# Redesigning an antibody Fv against a yeast TPR protein

The target is the TPR repeat-containing protein associated with Hsp90, from Saccharomyces cerevisiae.

Target sequence: SQFEKQKEQGNSLFKQGLYREAVHCYDQLITAQPQNPVGYSNKAMALIKLGEYTQAIQMCQQGLRYTSTAEHVAIRSKLQYRLELAQGAVGSVQIPVVEVDELPEGYDRS

Starting Fv, numbered sequentially along each chain: VH: EVQLVESGAEVKKPGSSVKVSCKASGGTSSVSNISWVRQAPGQGLEWMGRILFFVGHTRYAQKFQGRVTITADESTSTAYMELSSLRSEDTAVYYCARDHFGIDVDAFGYWGQGTTVTVSS VL: QSALTQPASVSGSLGQSVTISCTGTSSDIFGDDDVSWYQQHPGKAPNLMIYDDDEFSGVSNRFSGSKSGNTASLTISGLQAEDEADYYCSSAGFDGENVFGGGTKLTVL

Modelled complex:
Amino acid sequence: SQFEKQKEQGNSLFKQGLYREAVHCYDQLITAQPQNPVGYSNKAMALIKLGEYTQAIQMCQQGLRYTSTAEHVAIRSKLQYRLELAQGAVGSVQIPVVEVDELPEGYDRS
Amino acid sequence: EVQLVESGAEVKKPGSSVKVSCKASGGTSSVSNISWVRQAPGQGLEWMGRILFFVGHTRYAQKFQGRVTITADESTSTAYMELSSLRSEDTAVYYCARDHFGIDVDAFGYWGQGTTVTVSS
Amino acid sequence: QSALTQPASVSGSLGQSVTISCTGTSSDIFGDDDVSWYQQHPGKAPNLMIYDDDEFSGVSNRFSGSKSGNTASLTISGLQAEDEADYYCSSAGFDGENVFGGGTKLTVL
Repeated sequence: SQFEKQKEQGNSLFKQGLYREAVHCYDQLITAQPQNPVGYSNKAMALIKLGEYTQAIQMCQQGLRYTSTAEHVAIRSKLQYRLELAQGAVGSVQIPVVEVDELPEGYDRS
Repeated sequence: EVQLVESGAEVKKPGSSVKVSCKASGGTSSVSNISWVRQAPGQGLEWMGRILFFVGHTRYAQKFQGRVTITADESTSTAYMELSSLRSEDTAVYYCARDHFGIDVDAFGYWGQGTTVTVSS
Repeated sequence: QSALTQPASVSGSLGQSVTISCTGTSSDIFGDDDVSWYQQHPGKAPNLMIYDDDEFSGVSNRFSGSKSGNTASLTISGLQAEDEADYYCSSAGFDGENVFGGGTKLTVL
């Protein structure tokens, strides 16, 4: 199908290490089938390779919305795994708390 | 470049436990996943389990569930595998491996040199 | 338990090609995913050769992977003496266990 051809094109770019270009192809998958979790999963992995972990988390969370049925068990597991990878990478960067005198905008103690 | 260095060979009695370490160094990615794979003499490769370094999540092969514990110390970039209730059948070389993340399959791109564990009375 | 079936041994002559198969017990093992292939010389750790149908960094393009249905294949062209080794396929179980094939001993005649 046309969807599969576009996926394979993105995957070829990914294998060449052309991750930004692969993201573009995976964006086309998401545009064509926004309810298909495959585009989100592939884009998340390319974003992880680019070190764009926050965006990868967002893609995983969006893709997981479309994995609620039993037929999606495999892709749900893949998305959950990639979500954990990206979350772990963000969590490994420590930002000193003492660098600021005031709380971030919108912070509420109660 | 990624390097994985394992602890030295061990000789153990049946019923005891062994804990093998795997120190990772090199590489530029903050994403890490360490697997343990063993190989008995003359036999094939057997995946035992894995740990995601920074969140501590583990998955174990069902064969080893209840006997294997995989842990990590992020501050020293070291993973550990402990196998309890050892039997002679646990005599093997124990490898650690780090994932190389692919699009359709994760692969074990980097391997330790192997730790020989011998279980004998 | 998911199993990957490999022939126990294959052989080929210097300069020829050989193919090592890796067959899953059901299509659920492969799904949309490929396998990875490892070479292991005696007394050494395995080395990743092929993942996602492409050679790993530093691996000769004499090694190629393919997949058709429930069978993945490793093809080694222009056989050299150094290719004599054990070869393993592996498939990731994203919510389950990773799985290795039983291994194939390649003999170069």

All structures and binding effects here are computed predictions, not measurements.

## Variant 1

Does I to V at VH position 103 make a better, worse or equivalent binder? Equivalent, by prediction, so the starting design remains the reference.

Valine still rests against target N11, F14 and N42 and keeps the backbone hydrogen bond to R82, but being one carbon smaller it misses Y26 and M45. New contacts elsewhere, including a hydrogen bond from VH D104 to target N11, may compensate.

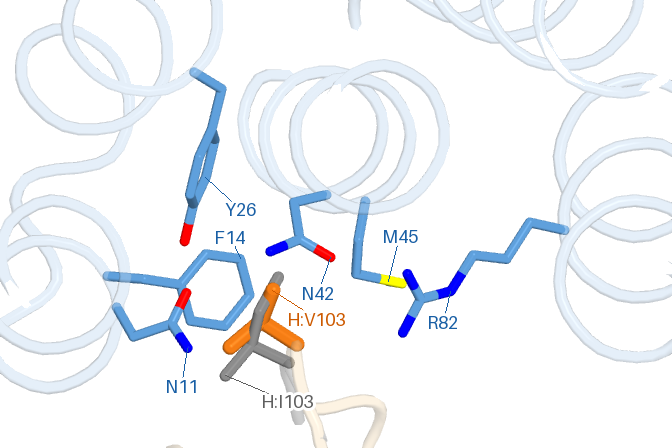
I to V at VH position 103, with the old side chain gray, the new one orange, and target N11, F14, Y26, N42, M45 and R82 blue. Each close-up shows one of several predicted models, with close polar atoms joined by dashes; some don't hold up in repeat predictions, and the text doesn't count them.

## Variant 2

Does V to S at VH position 55 raise, lower or preserve binding? It raises predicted binding, and this variant becomes the reference.

Valine only grazes target E84 and G88, and serine grazes G88 alone. A small polar residue may suit this edge of CDR-H2, though the contacts do not explain the gain.

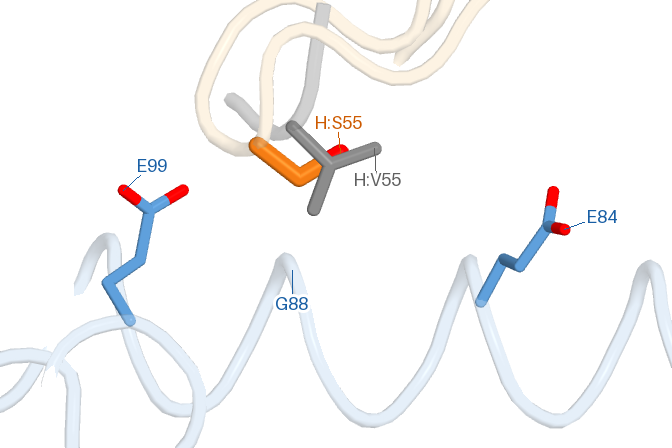
V to S at VH position 55, with target E84, G88 and E99.

## Variant 3

Is affinity likely to rise or fall with F to D at VH position 101 and D to S at VL position 53? It is predicted to fall, and the reference stands.

The phenylalanine lies against target M45, Y81 and L85. Aspartate trades this nonpolar contact for a salt bridge to target K49, and the pose shifts. VL S53 merely brushes target N11 and K15. The missing ring is a plausible cause, but this pair cannot establish it.

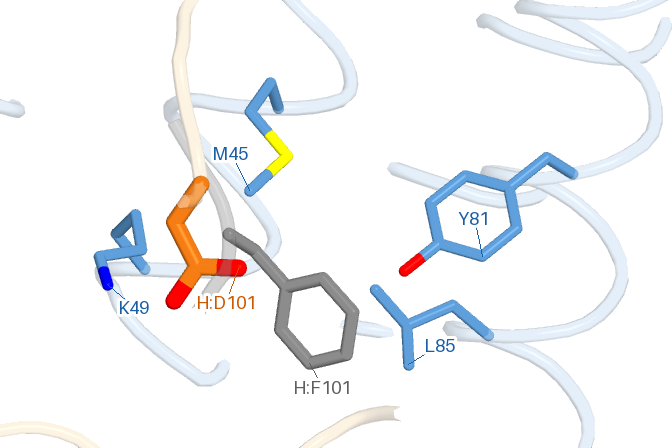
F to D at VH position 101, with target M45, K49, Y81 and L85.

## Variant 4

With G to L at VH position 102 and D to S at VH position 104, is binding tightened or loosened? Greatly loosened, the prediction suggests, so neither is kept.

In the reference, the VH G102 backbone hydrogen-bonds to target R82, while VH D104 lightly touches target N11, K78 and R82. The variant cannot be placed reliably. The pair may disturb the shape of CDR-H3, but their effects cannot be separated.

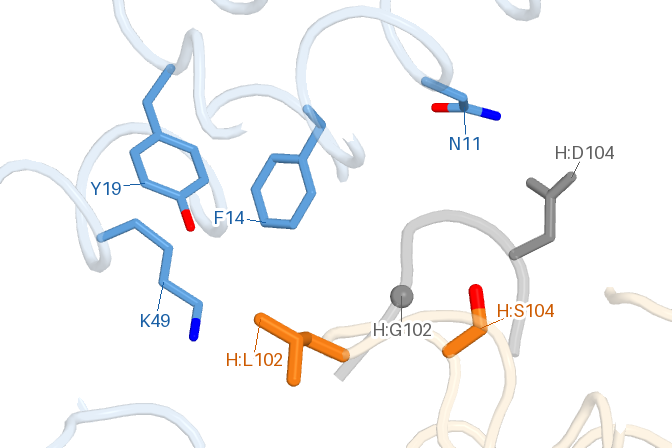
G to L at VH position 102 and D to S at VH position 104, with target N11, F14, Y19 and K49.

## Variant 5

After G to Q at VH position 102, D to Y at VL position 33 and G to N at VL position 96, does the Fv bind more or less avidly? Apparently neither: predicted binding is about level, and the reference stays.

VH Q102 loses the backbone bond to target R82, and VL Y33 leans on target K78 where aspartate forms a salt bridge. VL N96, however, adds packing against target S77 and Y81 and a hydrogen bond to the S77 backbone. Gains and losses may cancel.

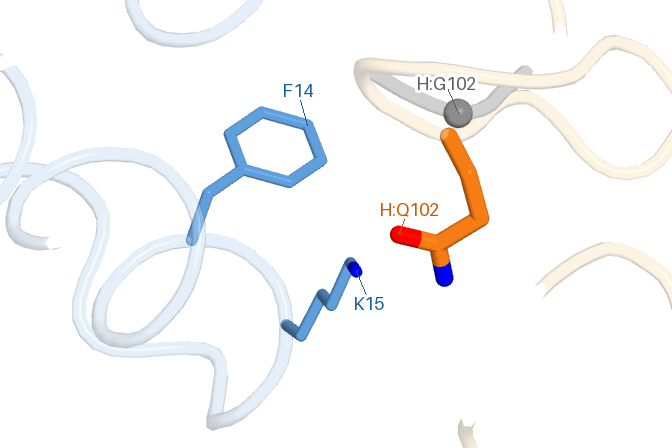
G to Q at VH position 102, with target F14 and K15.

## Variant 6

Could F to D at VH position 101, on its own, boost binding? No, it is predicted to reduce binding and is dropped.

This isolates one replacement from variant 3. No dependable pose emerges, but a short, charged side chain is presumably a poor substitute for a ring covering target M45, Y81 and L85.

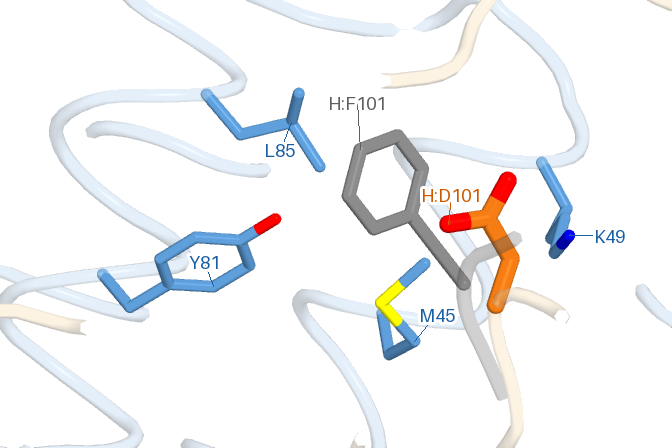
F to D at VH position 101, shown with target M45, K49, Y81 and L85.

## Variant 7

Do I to Y at VH position 103 and D to W at VL position 33 give a better, worse or equivalent binder? A far worse one, as modelled, and both are discarded.

VH I103 fits among target N11, F14, Y26, N42 and M45, while VL D33 pairs with target K78. Tyrosine may crowd the first site, and tryptophan cannot supply the salt bridge. Without a trustworthy pose, either could be responsible.

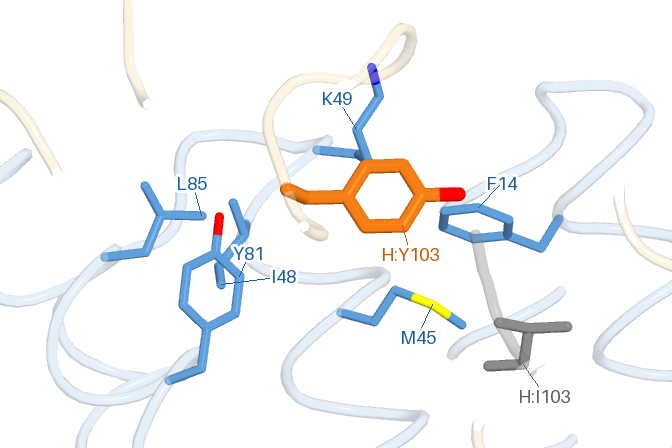
I to Y at VH position 103, with the old binder laid onto the new pose beside target F14, M45, I48, K49, Y81 and L85.

## Variant 8

Do three VH replacements, V to M at position 31, F to T at position 54 and I to V at position 103, raise, lower or preserve binding? They sharply lower predicted binding, so the reference holds.

In the reference, VH V31 contacts target Y53 and L85, and VH F54 contacts target S92. The new pose is uncertain. Since variant 1 tolerates VH V103, suspicion falls on the other two replacements or on the combination.

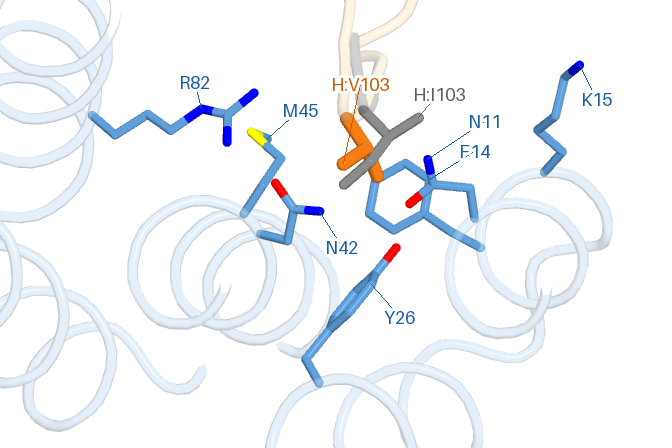
I to V at VH position 103, with target N11, F14, Y26, N42, M45 and R82.

## Variant 9

Is affinity gained or lost with N to W at VH position 33, D to S at VH position 104 and F to V at VL position 94? Probably lost, though the prediction leaves some doubt. None is carried forward.

VH W33 packs against target Y81 and E84 in place of asparagine's hydrogen bond to Y81. VH S104 also meets target Y81, and VL position 94 still touches target V73. The pose moves, and VH R50 and D99 lose their contacts with target Y81, so the new packing may cost more than it supplies.

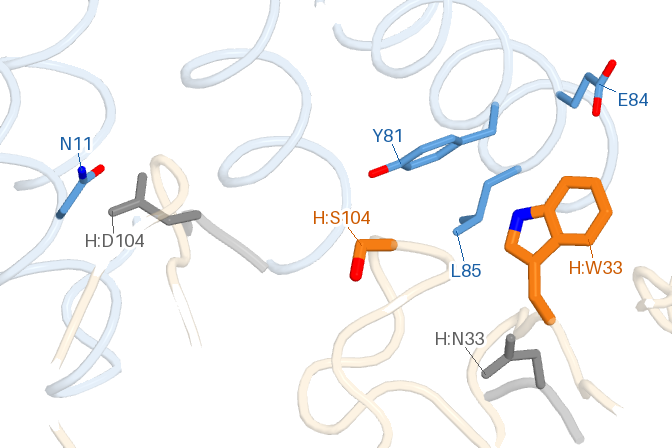
N to W at VH position 33 and D to S at VH position 104, with target N11, Y81, E84 and L85.

## Variant 10

With N to T at VH position 33 and G to Q at VL position 96, is binding tightened or loosened? Tightened, by the look of the prediction, and both enter the reference.

Threonine preserves the hydrogen bond to target Y81. Glutamine reaches across target S77 and Y81, where glycine hardly touches S77. That added contact is a plausible explanation, although neither replacement is tested alone.

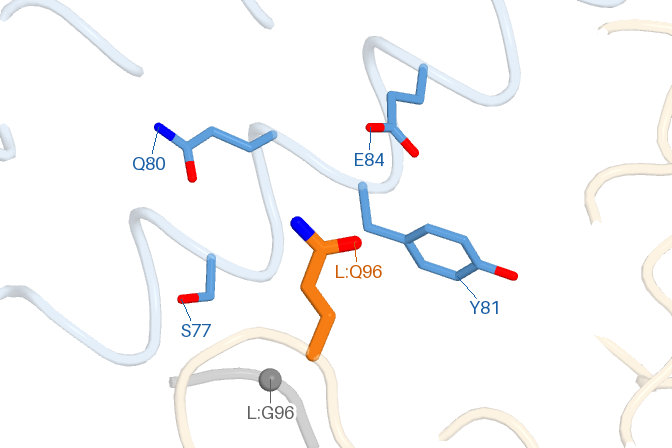
G to Q at VL position 96, with target S77, Q80, Y81 and E84.

## Variant 11

After I to W at VH position 103 and D to V at VL position 32, does the Fv bind more or less avidly? Far less avidly, according to the model, and the reference is unchanged.

There is no reliable pose. Tryptophan may be too large for isoleucine's site by target F14 and N42, echoing variant 7. Valine also removes the charge that pairs VL D32 with target K7, so size is not the only candidate.

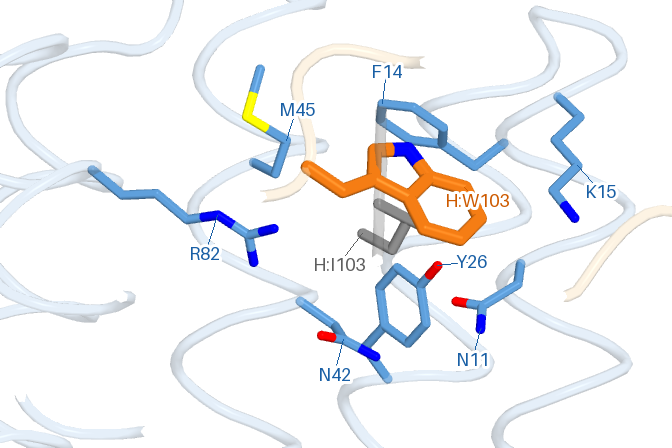
I to W at VH position 103, with target N11, F14, Y26, N42, M45 and R82.

## Variant 12

Could L to I at VH position 52 and E to R at VL position 55 boost binding? Yes, they are predicted to, and this becomes the reference.

Isoleucine keeps leucine's contacts with target E84 and L85 and adds Y81, perhaps because it branches nearer the backbone. VL position 55 has no lasting target contact before or after, though its charge reversal could act indirectly. The credit cannot be divided.

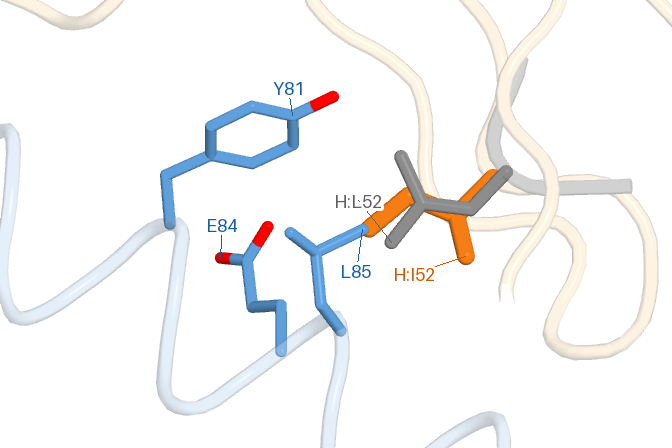
L to I at VH position 52, with target Y81, E84 and L85.

## Variant 13

Does D to G at VH position 106 make a better, worse or equivalent binder? A much worse one in the prediction, so aspartate stays.

VH D106 only skims target Y81, so direct contact does not explain the loss, and the variant has no well-defined pose. Aspartate may support the conformation of CDR-H3, which flexible glycine could loosen.

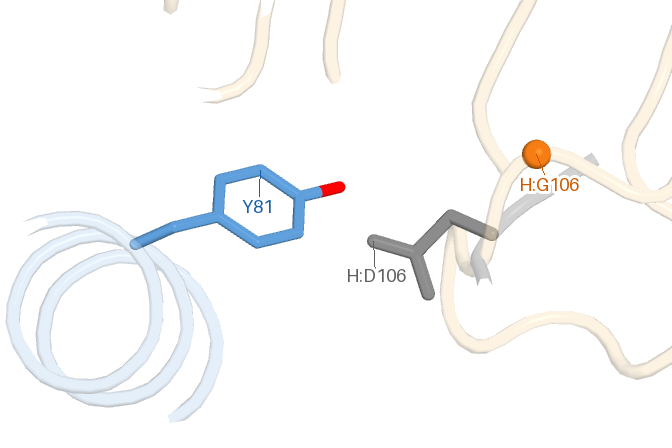
D to G at VH position 106, with target Y81.

## Variant 14

In VH, do I to N at position 52, F to H at position 54 and G to W at position 102 raise, lower or preserve binding? They lower computed binding greatly, and none is kept.

Asparagine gives up isoleucine's packing against target Y81, E84 and L85, while histidine still meets target S92. Tryptophan retains the backbone bond to target R82 and adds contacts with F14, K15 and Y107, but the pose shifts and VH S30 and V31 lose target Y53. Lost packing and added bulk may both contribute.

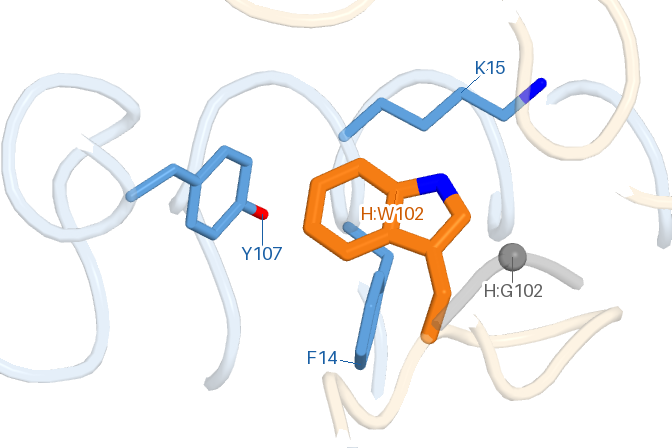
G to W at VH position 102, with target F14, K15 and Y107.

## Variant 15

Is V to I at VH position 31 likely to gain or lose affinity? Likely neither: affinity is expected to hold, and the reference keeps valine.

Isoleucine retains target I48 and L85 but loses Y53. Nearby, VH R50 takes over from VH T33 in hydrogen-bonding to target Y81. The contacts seem to rearrange without net benefit.

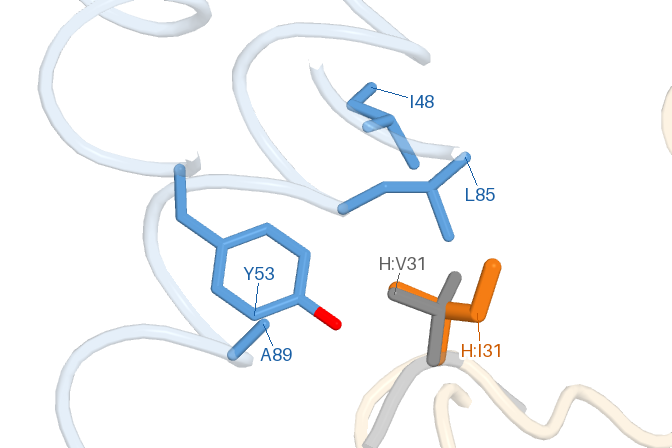
V to I at VH position 31, with target I48, Y53, L85 and A89.

## Variant 16

With D to N at VL position 95 and Q to T at VL position 96, is binding tightened or loosened? Loosened, as modelled, so the reference stands.

VL position 95 loses only a glancing touch on target S77. Threonine still packs against S77 but lacks glutamine's backbone bond to it and its reach to target Y81. Side-chain reach may matter here, although the lost charge could also contribute.

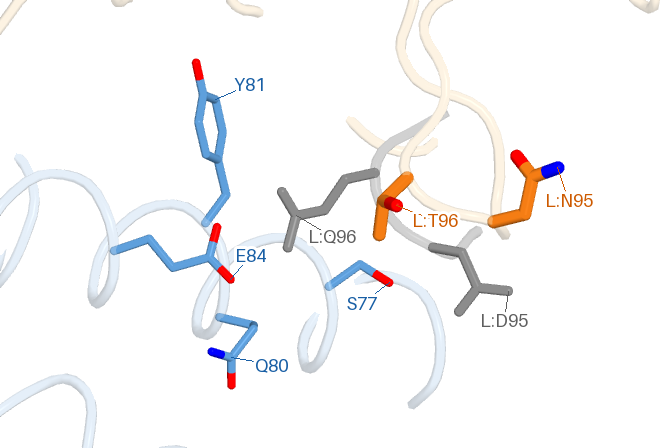
Q to T at VL position 96 and D to N at VL position 95, with target S77, Q80, Y81 and E84.

## Variant 17

After F to T at VH position 54 and G to E at VL position 31, does the Fv bind more or less avidly? Apparently neither: modelled binding looks unchanged, and neither is adopted.

Threonine exchanges packing against target S92 for a hydrogen bond to the target G88 backbone. The VL E31 backbone newly bonds to target K7, while VL D33 loses its salt bridge to target K78. These may balance, and the result suggests that VH T54 alone does not explain variant 8.

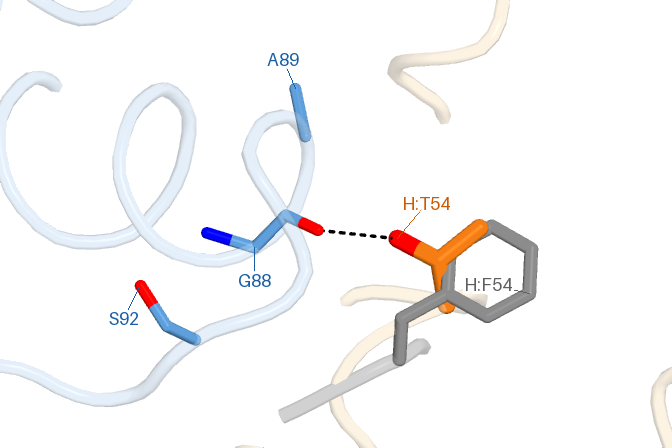
F to T at VH position 54, with target G88, A89 and S92.

## Variant 18

Could S to R at VH position 30, A to L at VL position 92 and G to A at VL position 93 boost binding? Yes, predicted binding improves, and all three join the reference.

Arginine keeps serine's contacts with target Y53 and A89 and adds a hydrogen bond to the A89 backbone. Leucine reaches target S77, K78 and Y81, where alanine makes no steady contact, and the VL A93 backbone bonds to S77. Together these may outweigh losses such as the salt bridge from VH R50 to target E84.

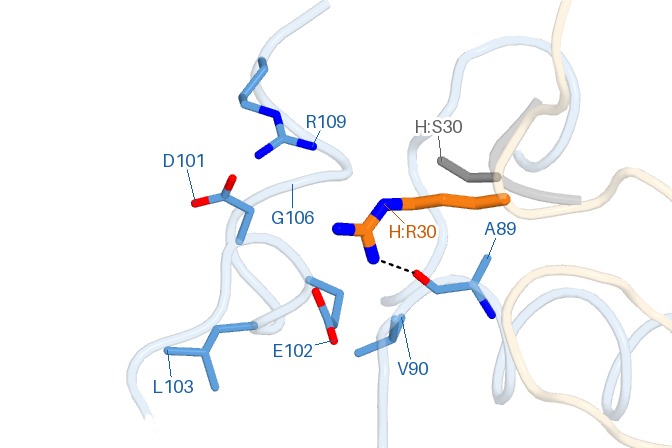
S to R at VH position 30, with target residues including A89 and V90.

## What this target wants

The best design is variant 18, predicted to bind far better than the start, with a confidently modelled interface. It carries VH R30, T33, I52 and S55, and VL R55, L92, A93 and Q96.

Final Fv: VH: EVQLVESGAEVKKPGSSVKVSCKASGGTSRVSTISWVRQAPGQGLEWMGRIIFFSGHTRYAQKFQGRVTITADESTSTAYMELSSLRSEDTAVYYCARDHFGIDVDAFGYWGQGTTVTVSS VL: QSALTQPASVSGSLGQSVTISCTGTSSDIFGDDDVSWYQQHPGKAPNLMIYDDDRFSGVSNRFSGSKSGNTASLTISGLQAEDEADYYCSSLAFDQENVFGGGTKLTVL

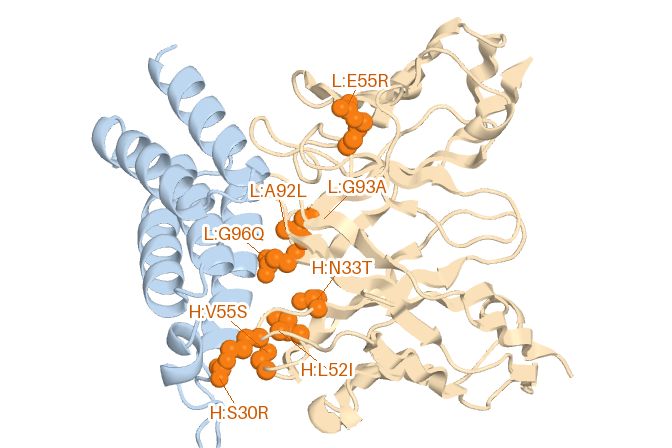
The final complex, with the target pale blue, the binder pale orange and side chains that differ from the start as orange spheres.

The predictions favor a nonpolar core in CDR-H3: aromatic VH F101 against target M45, Y81 and L85, and isoleucine or valine at VH position 103 beside target F14 and N42. The backbones of VH G102 and I103 bond to target R82, and VH D106 matters more than its contacts suggest.

They also favor surrounding the target helix from S77 to A89. Aliphatic VH V31, VH I52 and VL L92 supply packing, VH R50 and D99 hydrogen-bond to target Y81, and the long polar VH R30 and VL Q96 do some of each along the helix. Serine is preferred to valine at VH position 55, while acidic VL D32 and D33 complement target K7 and K78.

The clearest things to avoid are aspartate at VH position 101 and glycine at VH position 106, each tested alone. Large aromatics at VH positions 102 and 103, and probably 33, also look unfavorable, as do asparagine at VH position 52 and threonine at VL position 96, though these predictions come only from combined replacements.